# Nanobody side chains at a site on 6-carboxy-5,6,7,8-tetrahydropterin synthase

A loop arginine, flanked by acidic and nonpolar residues, is the most distinctive feature of this site on bacterial 6-carboxy-5,6,7,8-tetrahydropterin synthase. All structures and binding outcomes here come from computation rather than experiment.

Target sequence: MRIYKEFKFDAAHRLTQVDEGHKCGNLHGHTFVLEVHLEGDVDPSRGWILDFNVLCDAVNPIMDQLDHSVLNDMEGIGNPTSENLSVWFWDKLKPQLPQLAQIVIKESPTSGCIYCGD

Starting nanobody: QVKLEESGGGLVQAGGSLRLSCAASGSISNIYIMGWFRQAPGKEREFVADIYTIHGFTYYADSVKGRFTIYRDNYKNTVYLQMNSLKPEDTAVYYCNALDIIRTQHYWGQGTQVTVSS

Co-folded model of the target and the binder:
Amino acid sequence: MRIYKEFKFDAAHRLTQVDEGHKCGNLHGHTFVLEVHLEGDVDPSRGWILDFNVLCDAVNPIMDQLDHSVLNDMEGIGNPTSENLSVWFWDKLKPQLPQLAQIVIKESPTSGCIYCGD
Amino acid sequence: QVKLEESGGGLVQAGGSLRLSCAASGSISNIYIMGWFRQAPGKEREFVADIYTIHGFTYYADSVKGRFTIYRDNYKNTVYLQMNSLKPEDTAVYYCNALDIIRTQHYWGQGTQVTVSS
């Protein structure tokens, strides 16, 4: 069985091949949507796969760090594409959430990156 | 496998305190959650408290919030339940529980009796 939660943060990033002529240069701001998917069996003693509060307590400190940030300035992200963000979130979350099955990063309502840990 | 050995139960007057201990041994590296459950005569086993081994987050049943505290030692192999302001309704057999959430494998101690006299 799988559970998931959406998280939102507002951040900016620079595109590496953007034409000049904009007053902010190459900087682009987005509302990013993160989906965190956990997979496992329902624990019959507790009645859940994992308490959503545990999921939130693991993810929210990371959201607070990223919200209203410039992603290019964050350690370990590299070029802040949806693909690199997805891997970065996985590497941050998998040690805390061993049931982590999938990360989704969306920069728009109609497109995103899905990462399932290699 | 994992073995759990409880200690610290006994008879105490209402308003008193006890500390339960649960020593874990064996293949404990995959244990994600350790916690306490209790069972009073004629009742189902009920959740008391959890501690998550990686991030140290703690969660409590409403009936014990503010009176009980779960914590781990520095060696990560012993979990304690400090029980303060004990009431007669806390009388039960207390069971240590350890959970490998990837394998959905529960481990239980033998139980330790807590009796609170009025």

Numbering is sequential along each chain, not by an antibody scheme. The arginine, target Arg46, meets the binder's framework Phe37, CDR2 Asp50 and CDR3 Asn97. Elsewhere, CDR2 covers target Leu50, Val54 and Asp57, CDR1 touches target Pro98, and CDR3 reaches target Asp41, Asp43, Pro98 and Gln99. Every swap is in the binder, and each mutant is compared with the working design, the best so far.

## 1. Positions 55 and 57

Swapping His55 to Tyr and Phe57 to Thr in CDR2 lowers predicted affinity. Beforehand, His55 grazes target Val54 and Gln96, and Phe57 rests against target Asp57. The mutant cannot be placed reliably, so neither swap can be singled out, and both are dropped.

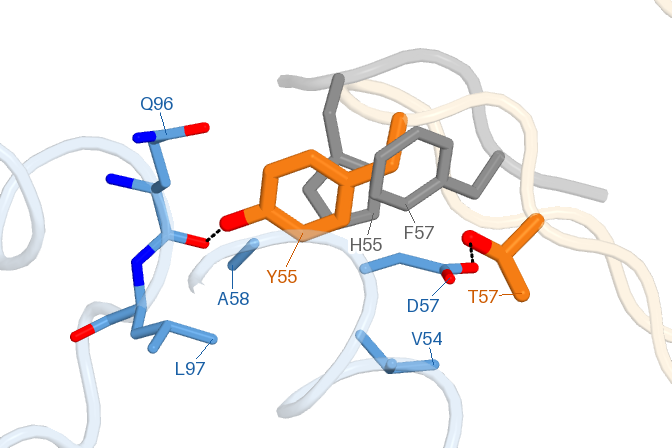
His55 to Tyr and Phe57 to Thr near target Val54, Asp57 and Gln96, with old side chains gray, new ones orange and target residues blue. These views use one predicted model apiece and draw its polar contacts as dashes; the text follows the consensus of the predictions, so the two can differ.

## 2. Position 54

With Ile54 to His in CDR2, predicted affinity is lower. Isoleucine only brushes target Pro95, Gln96 and Pro98, and the mutant has no dependable binding orientation. A polar ring may suit this proline-rich surface less well than an aliphatic chain. Ile54 stays.

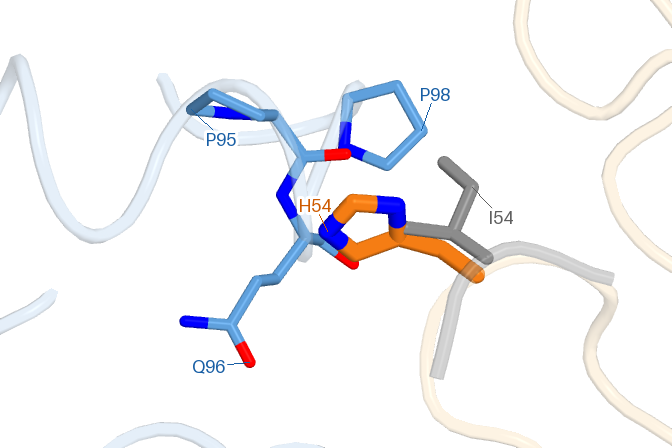
Ile54 to His beside target Pro95, Gln96 and Pro98.

## 3. Positions 97 and 106

Asn97 to Asp and His106 to Asn, both in CDR3, raise predicted affinity. At position 97, a hydrogen bond to target Arg46 becomes a salt bridge. At 106, the smaller asparagine preserves histidine's hydrogen bond to target Asp43. This mutant alone cannot show which swap matters, and both enter the working design.

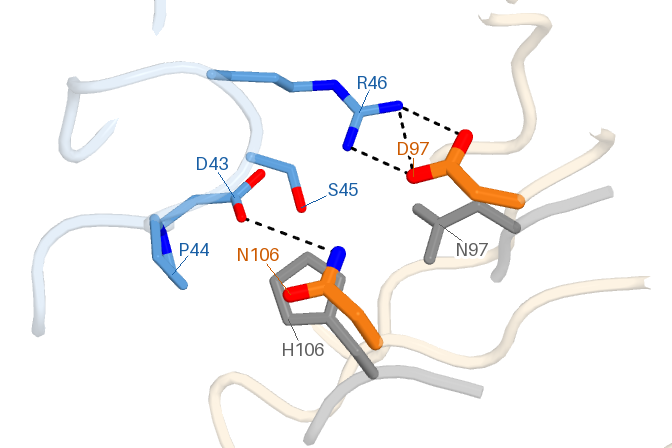
Asn97 to Asp and His106 to Asn near target Asp43, Ser45 and Arg46.

## 4. Position 55

His55 to Leu in CDR2 gives higher predicted affinity. Where histidine skims target Val54 and Gln96, leucine settles against Gln96, plausibly fitting the nonpolar part of that side chain better. Binder Asn106 also gains a hydrogen bond to target Ser45, while binder Tyr52 loses touch with target Leu50. Leu55 is carried forward.

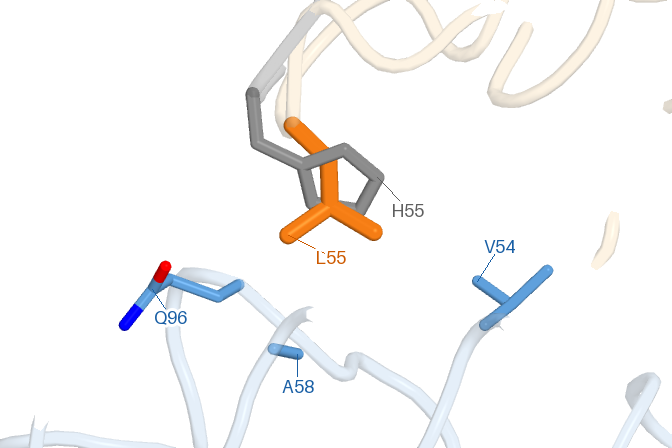
His55 to Leu near target Val54, Ala58 and Gln96.

## 5. Positions 101 and 106

When Ile101 to His is combined with Asn106 to Arg in CDR3, predicted affinity is far lower. In the working design, Ile101 lies against target Pro98 and Gln99, and Asn106 hydrogen-bonds to target Asp43 and Ser45. No reliable complex emerges for the mutant. Arginine might crowd that loop or repel target Arg46, but the histidine could equally be responsible. Neither is kept.

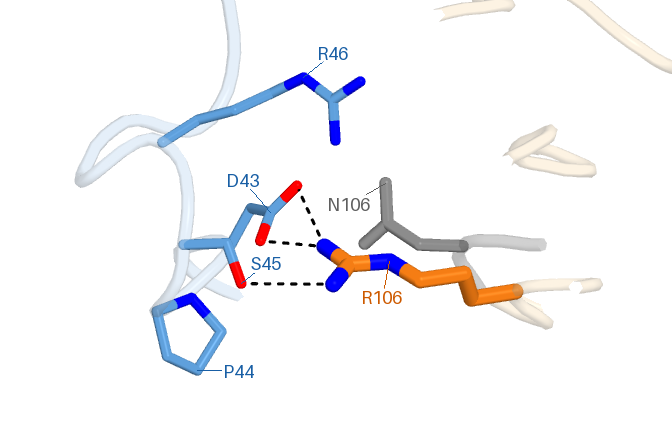
Asn106 to Arg near target Asp43, Ser45 and Arg46.

## 6. Position 99

Leu99 to Ile in CDR3 leaves predicted affinity much lower. Both isomers contact target Asp43, and isoleucine also reaches target Arg46. Binder Tyr52 regains target Leu50, while binder Ile102 loses target Pro98. These shifts do not explain so large a drop, although branching closer to the backbone could alter the loop's shape. Leu99 remains.

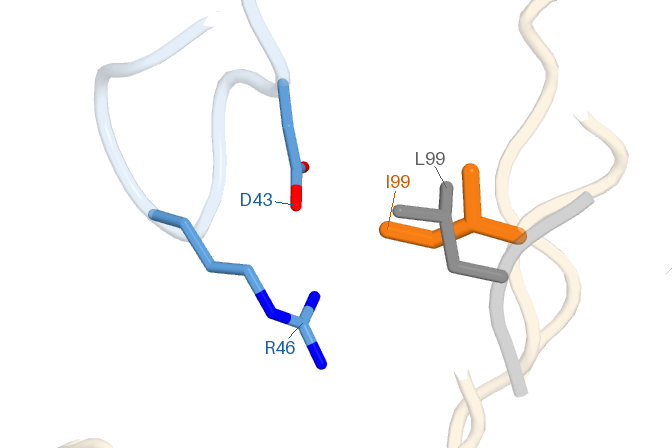
Leu99 to Ile beside target Asp43 and Arg46.

## 7. Position 97

Predicted affinity is higher after Asp97 to Asn, which restores the starting CDR3 residue. The salt bridge to target Arg46 reverts to a hydrogen bond. Binder Asp50 already pairs with that arginine, so a second carboxylate may cost more in lost hydration than it returns. The result also points to Asn106 as the likely source of mutant 3's gain. Asn97 rejoins the working design.

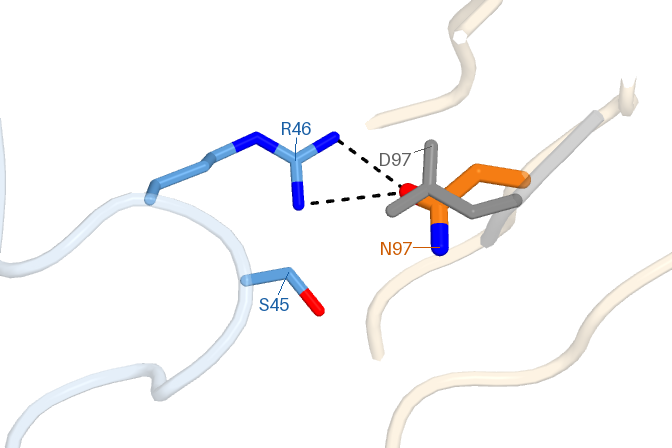
Asp97 to Asn beside target Ser45 and Arg46.

## 8. Positions 52, 55 and 59

Together, the CDR2 swaps Tyr52 to Asn, Leu55 to Met and Tyr59 to Lys sharply lower predicted affinity. Both tyrosines originally cover target Val54, Tyr59 hydrogen-bonds to target Asp57, and Leu55 meets target Gln96. The mutant's placement is uncertain. Removing the rings around the valine is a plausible cause, though no swap is isolated. All three are discarded.

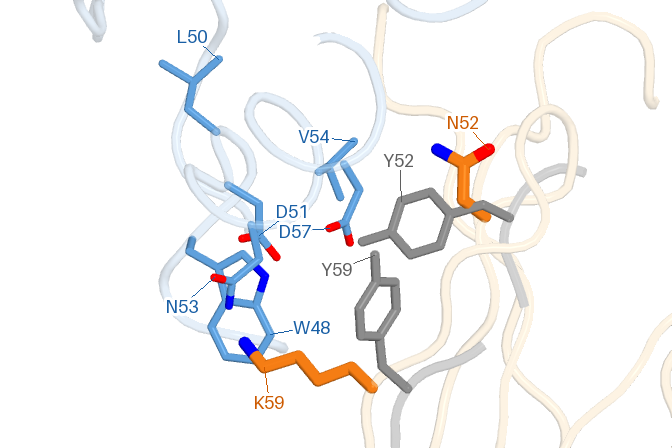
Tyr52 to Asn and Tyr59 to Lys near target Leu50, Val54 and Asp57.

## 9. Position 32

Tyr32 to Glu in CDR1 results in lower predicted affinity. Tyrosine leans on target Pro98 and hydrogen-bonds to the backbone of target Gln96. Glutamate keeps the proline contact but loses the bond, and its charge is probably a poorer match for proline than an aromatic face is. Tyr32 is retained.

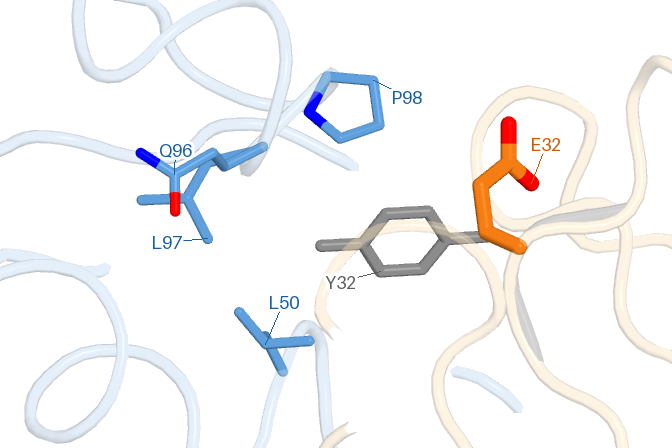
Tyr32 to Glu near target Gln96, Leu97 and Pro98.

## 10. Positions 30, 57 and 102

The mutant carrying Asn30 to Asp in CDR1, Phe57 to Leu in CDR2 and Ile102 to Leu in CDR3 has higher predicted affinity. Position 30 makes no lasting target contact in either form. Leu57 keeps phenylalanine's contact with target Asp57 but gives up target Ala58, which binder Leu55 now reaches. Leu102 extends isoleucine's contact with target Pro98 to target Gln99, while binder Thr104 leaves target Asp43. A better nonpolar fit is possible, but no single swap can be credited. All three join the working design.

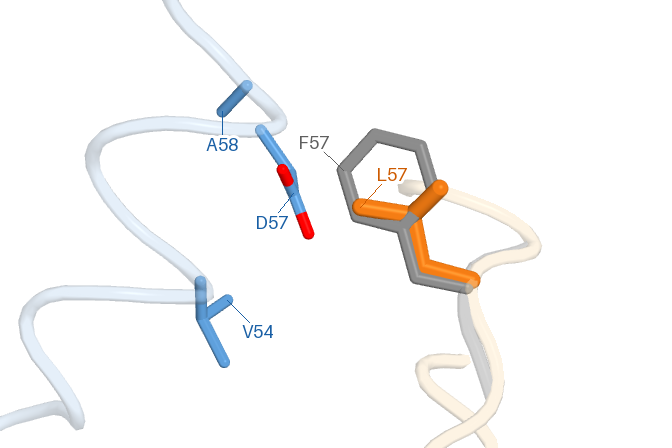
Phe57 to Leu near target Val54, Asp57 and Ala58.

## 11. Position 106

Asn106 to Asp in CDR3 leaves predicted affinity essentially unchanged. Aspartate keeps the hydrogen bond to target Ser45 and adds a salt bridge to target Arg46, and binder Phe37 gains contact with that serine. However, the hydrogen bond to target Asp43 gives way to a close approach of like charges. Attraction and repulsion may roughly cancel. Asn106 stays.

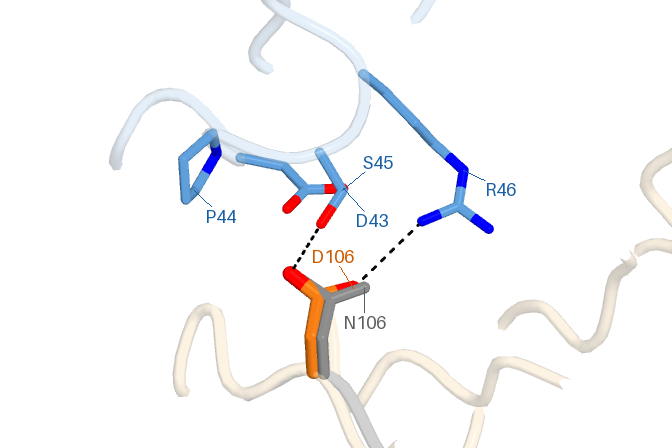
Asn106 to Asp near target Asp43, Ser45 and Arg46.

## 12. Position 104

For Thr104 to Lys in CDR3, predicted affinity is lower. Lysine retains threonine's contact with target Asp41 and forms a salt bridge with it, but binder Leu102 loses target Gln99. The ion pair may not repay the cost of immobilizing a long, flexible side chain. The swap is dropped.

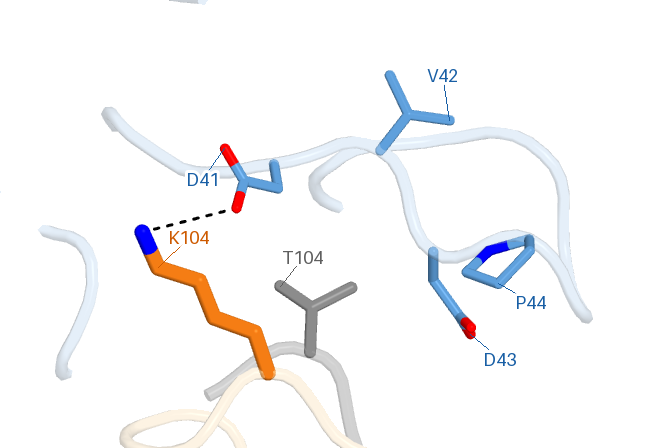
Thr104 to Lys near target Asp41 and Asp43.

## 13. Position 102

Leu102 to Pro in CDR3 makes little difference to predicted affinity. Leucine's contacts with target Pro98 and Gln99 disappear, and proline forms no persistent replacement. Other binder residues may compensate: Ile101 reaches target Pro98 and Thr104 reaches target Asp43, while Ile33 shifts from target Trp48 to Arg46. The working design keeps Leu102.

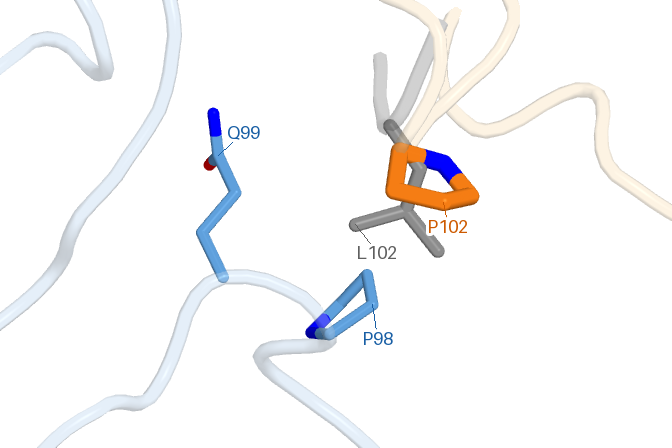
Leu102 to Pro beside target Pro98 and Gln99.

## 14. Positions 55, 97 and 106

Predicted affinity falls steeply with Leu55 to Phe in CDR2 plus Asn97 to Tyr and Asn106 to Glu in CDR3. Before the swaps, Leu55 contacts target Ala58 and Gln96, Asn97 hydrogen-bonds to target Arg46, and Asn106 to target Asp43 and Ser45. The mutant yields no trustworthy arrangement. Every replacement is larger, so crowding is conceivable but cannot be localized. None is kept.

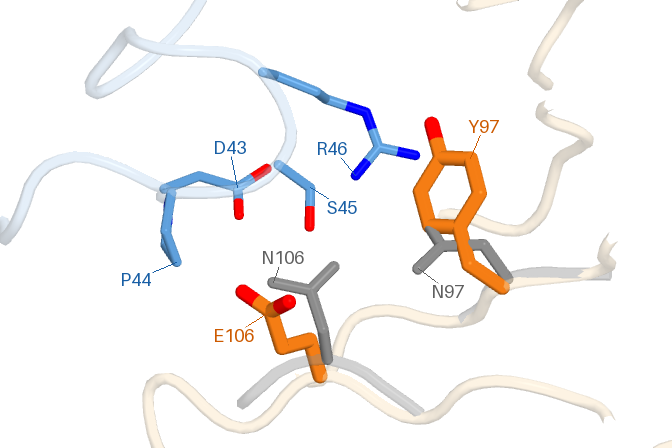
Asn97 to Tyr and Asn106 to Glu near target Asp43, Ser45 and Arg46, with the mutant laid onto the earlier design's pose.

## 15. Positions 50 and 57

Asp50 to Trp with Leu57 to Lys, both in CDR2, gives far lower predicted affinity. Asp50 supplies the salt bridge to target Arg46, and Leu57 sits against target Asp57. Tryptophan cannot form that bridge, but the mutant docks too uncertainly to separate its effect from the lysine's. Both swaps are discarded.

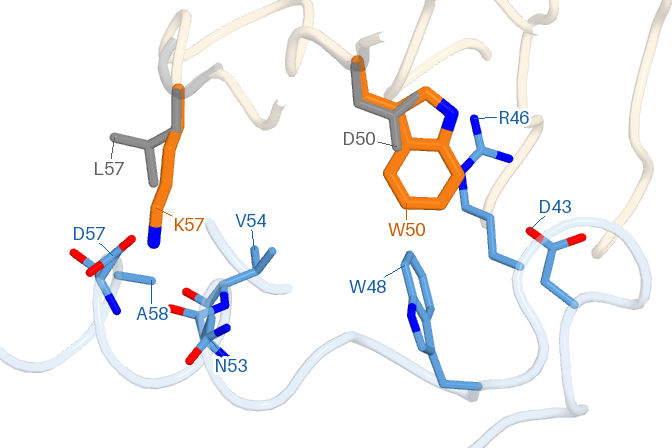
Asp50 to Trp and Leu57 to Lys near target Arg46, Trp48 and Asp57, with the mutant laid onto the earlier design's pose.

## 16. Positions 101 and 106

After Ile101 to Val and Asn106 to His in CDR3, predicted affinity is much lower. Valine still touches target Gln99. Histidine keeps the hydrogen bond to target Asp43 and contacts target Pro44, but loses the bond to target Ser45. Binder Phe37 and Tyr52 gain target Ser45 and Leu50, respectively, while binder Ile33 loses target Trp48. The drop fits a preference for asparagine over histidine, though valine may contribute. Neither swap is adopted.

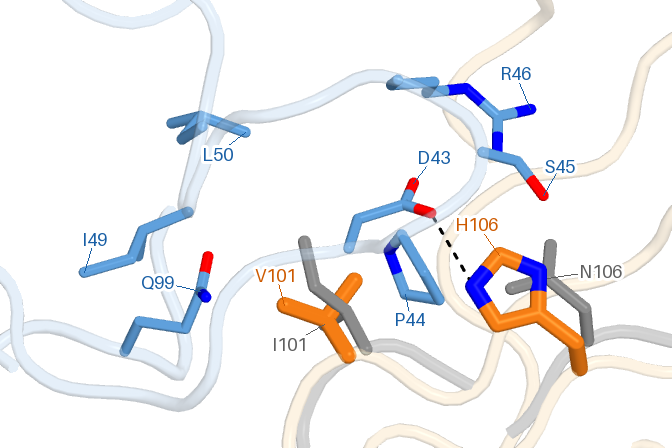
Ile101 to Val and Asn106 to His near target Asp43, Pro44, Ser45 and Gln99.

## 17. Positions 59, 99 and 106

Tyr59 to Thr in CDR2, with Leu99 to Phe and Asn106 to Ala in CDR3, greatly lowers predicted affinity. Threonine loses the hydrogen bond to target Asp57 and only grazes target Asp51 and Val54. Phe99 maintains contact with target Asp43, but alanine cannot reproduce asparagine's bonds to target Asp43 and Ser45.

Binder Tyr32, Ile33 and Leu102 also disengage from target Gln96, Trp48 and Gln99, respectively. These losses apparently outweigh binder Tyr52's renewed contact with target Leu50 and binder Thr104's new hydrogen bond to target Asp41. The swaps cannot be judged separately, and all are dropped.

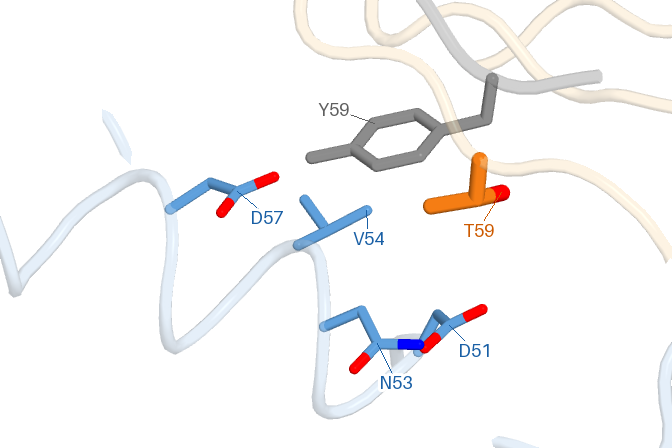
Tyr59 to Thr near target Asp51, Val54 and Asp57.

## The resulting design

Mutant 10 is the best overall, with a confidently modelled interface and far higher predicted affinity than the starting nanobody. It carries Asn30 to Asp, His55 to Leu, Phe57 to Leu, Ile102 to Leu and His106 to Asn.

Final sequence: QVKLEESGGGLVQAGGSLRLSCAASGSISDIYIMGWFRQAPGKEREFVADIYTILGLTYYADSVKGRFTIYRDNYKNTVYLQMNSLKPEDTAVYYCNALDILRTQNYWGQGTQVTVSS

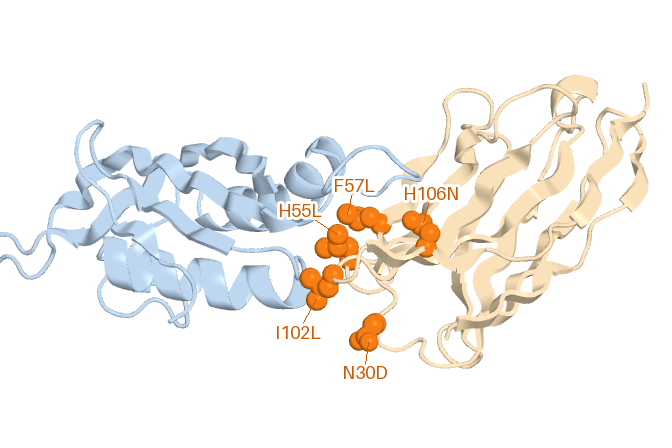
The whole final complex, with the target pale blue, the binder pale orange and side chains that differ from the start as orange spheres.

## What this target wants

Around target Arg46, the predictions favor one acidic partner, binder Asp50, with neutral Asn97 and the ring of Phe37 alongside. For target Asp43 and Ser45, they favor a compact polar side chain at binder position 106: asparagine, with aspartate about equal.

Over target Val54 and Asp57, the favored design retains binder Tyr52 and Tyr59 and places leucine at 57, although these positions are only changed in combinations. Single swaps give firmer support to binder Leu55 against target Gln96, Tyr32 against target Gln96 and Pro98, Leu99 against target Asp43, and Ile54 near the target's prolines. Binder Ile101 and Leu102 cover target Gln99 and Pro98, with position 102 also tolerating proline.

The predictions argue against binder isoleucine at 99, histidine at 54 and glutamate at 32. They also discourage adding charge merely to gain a salt bridge: aspartate at 97, aspartate at 106 and lysine at 104 each form one, yet none has higher predicted affinity than its neutral counterpart in a single swap.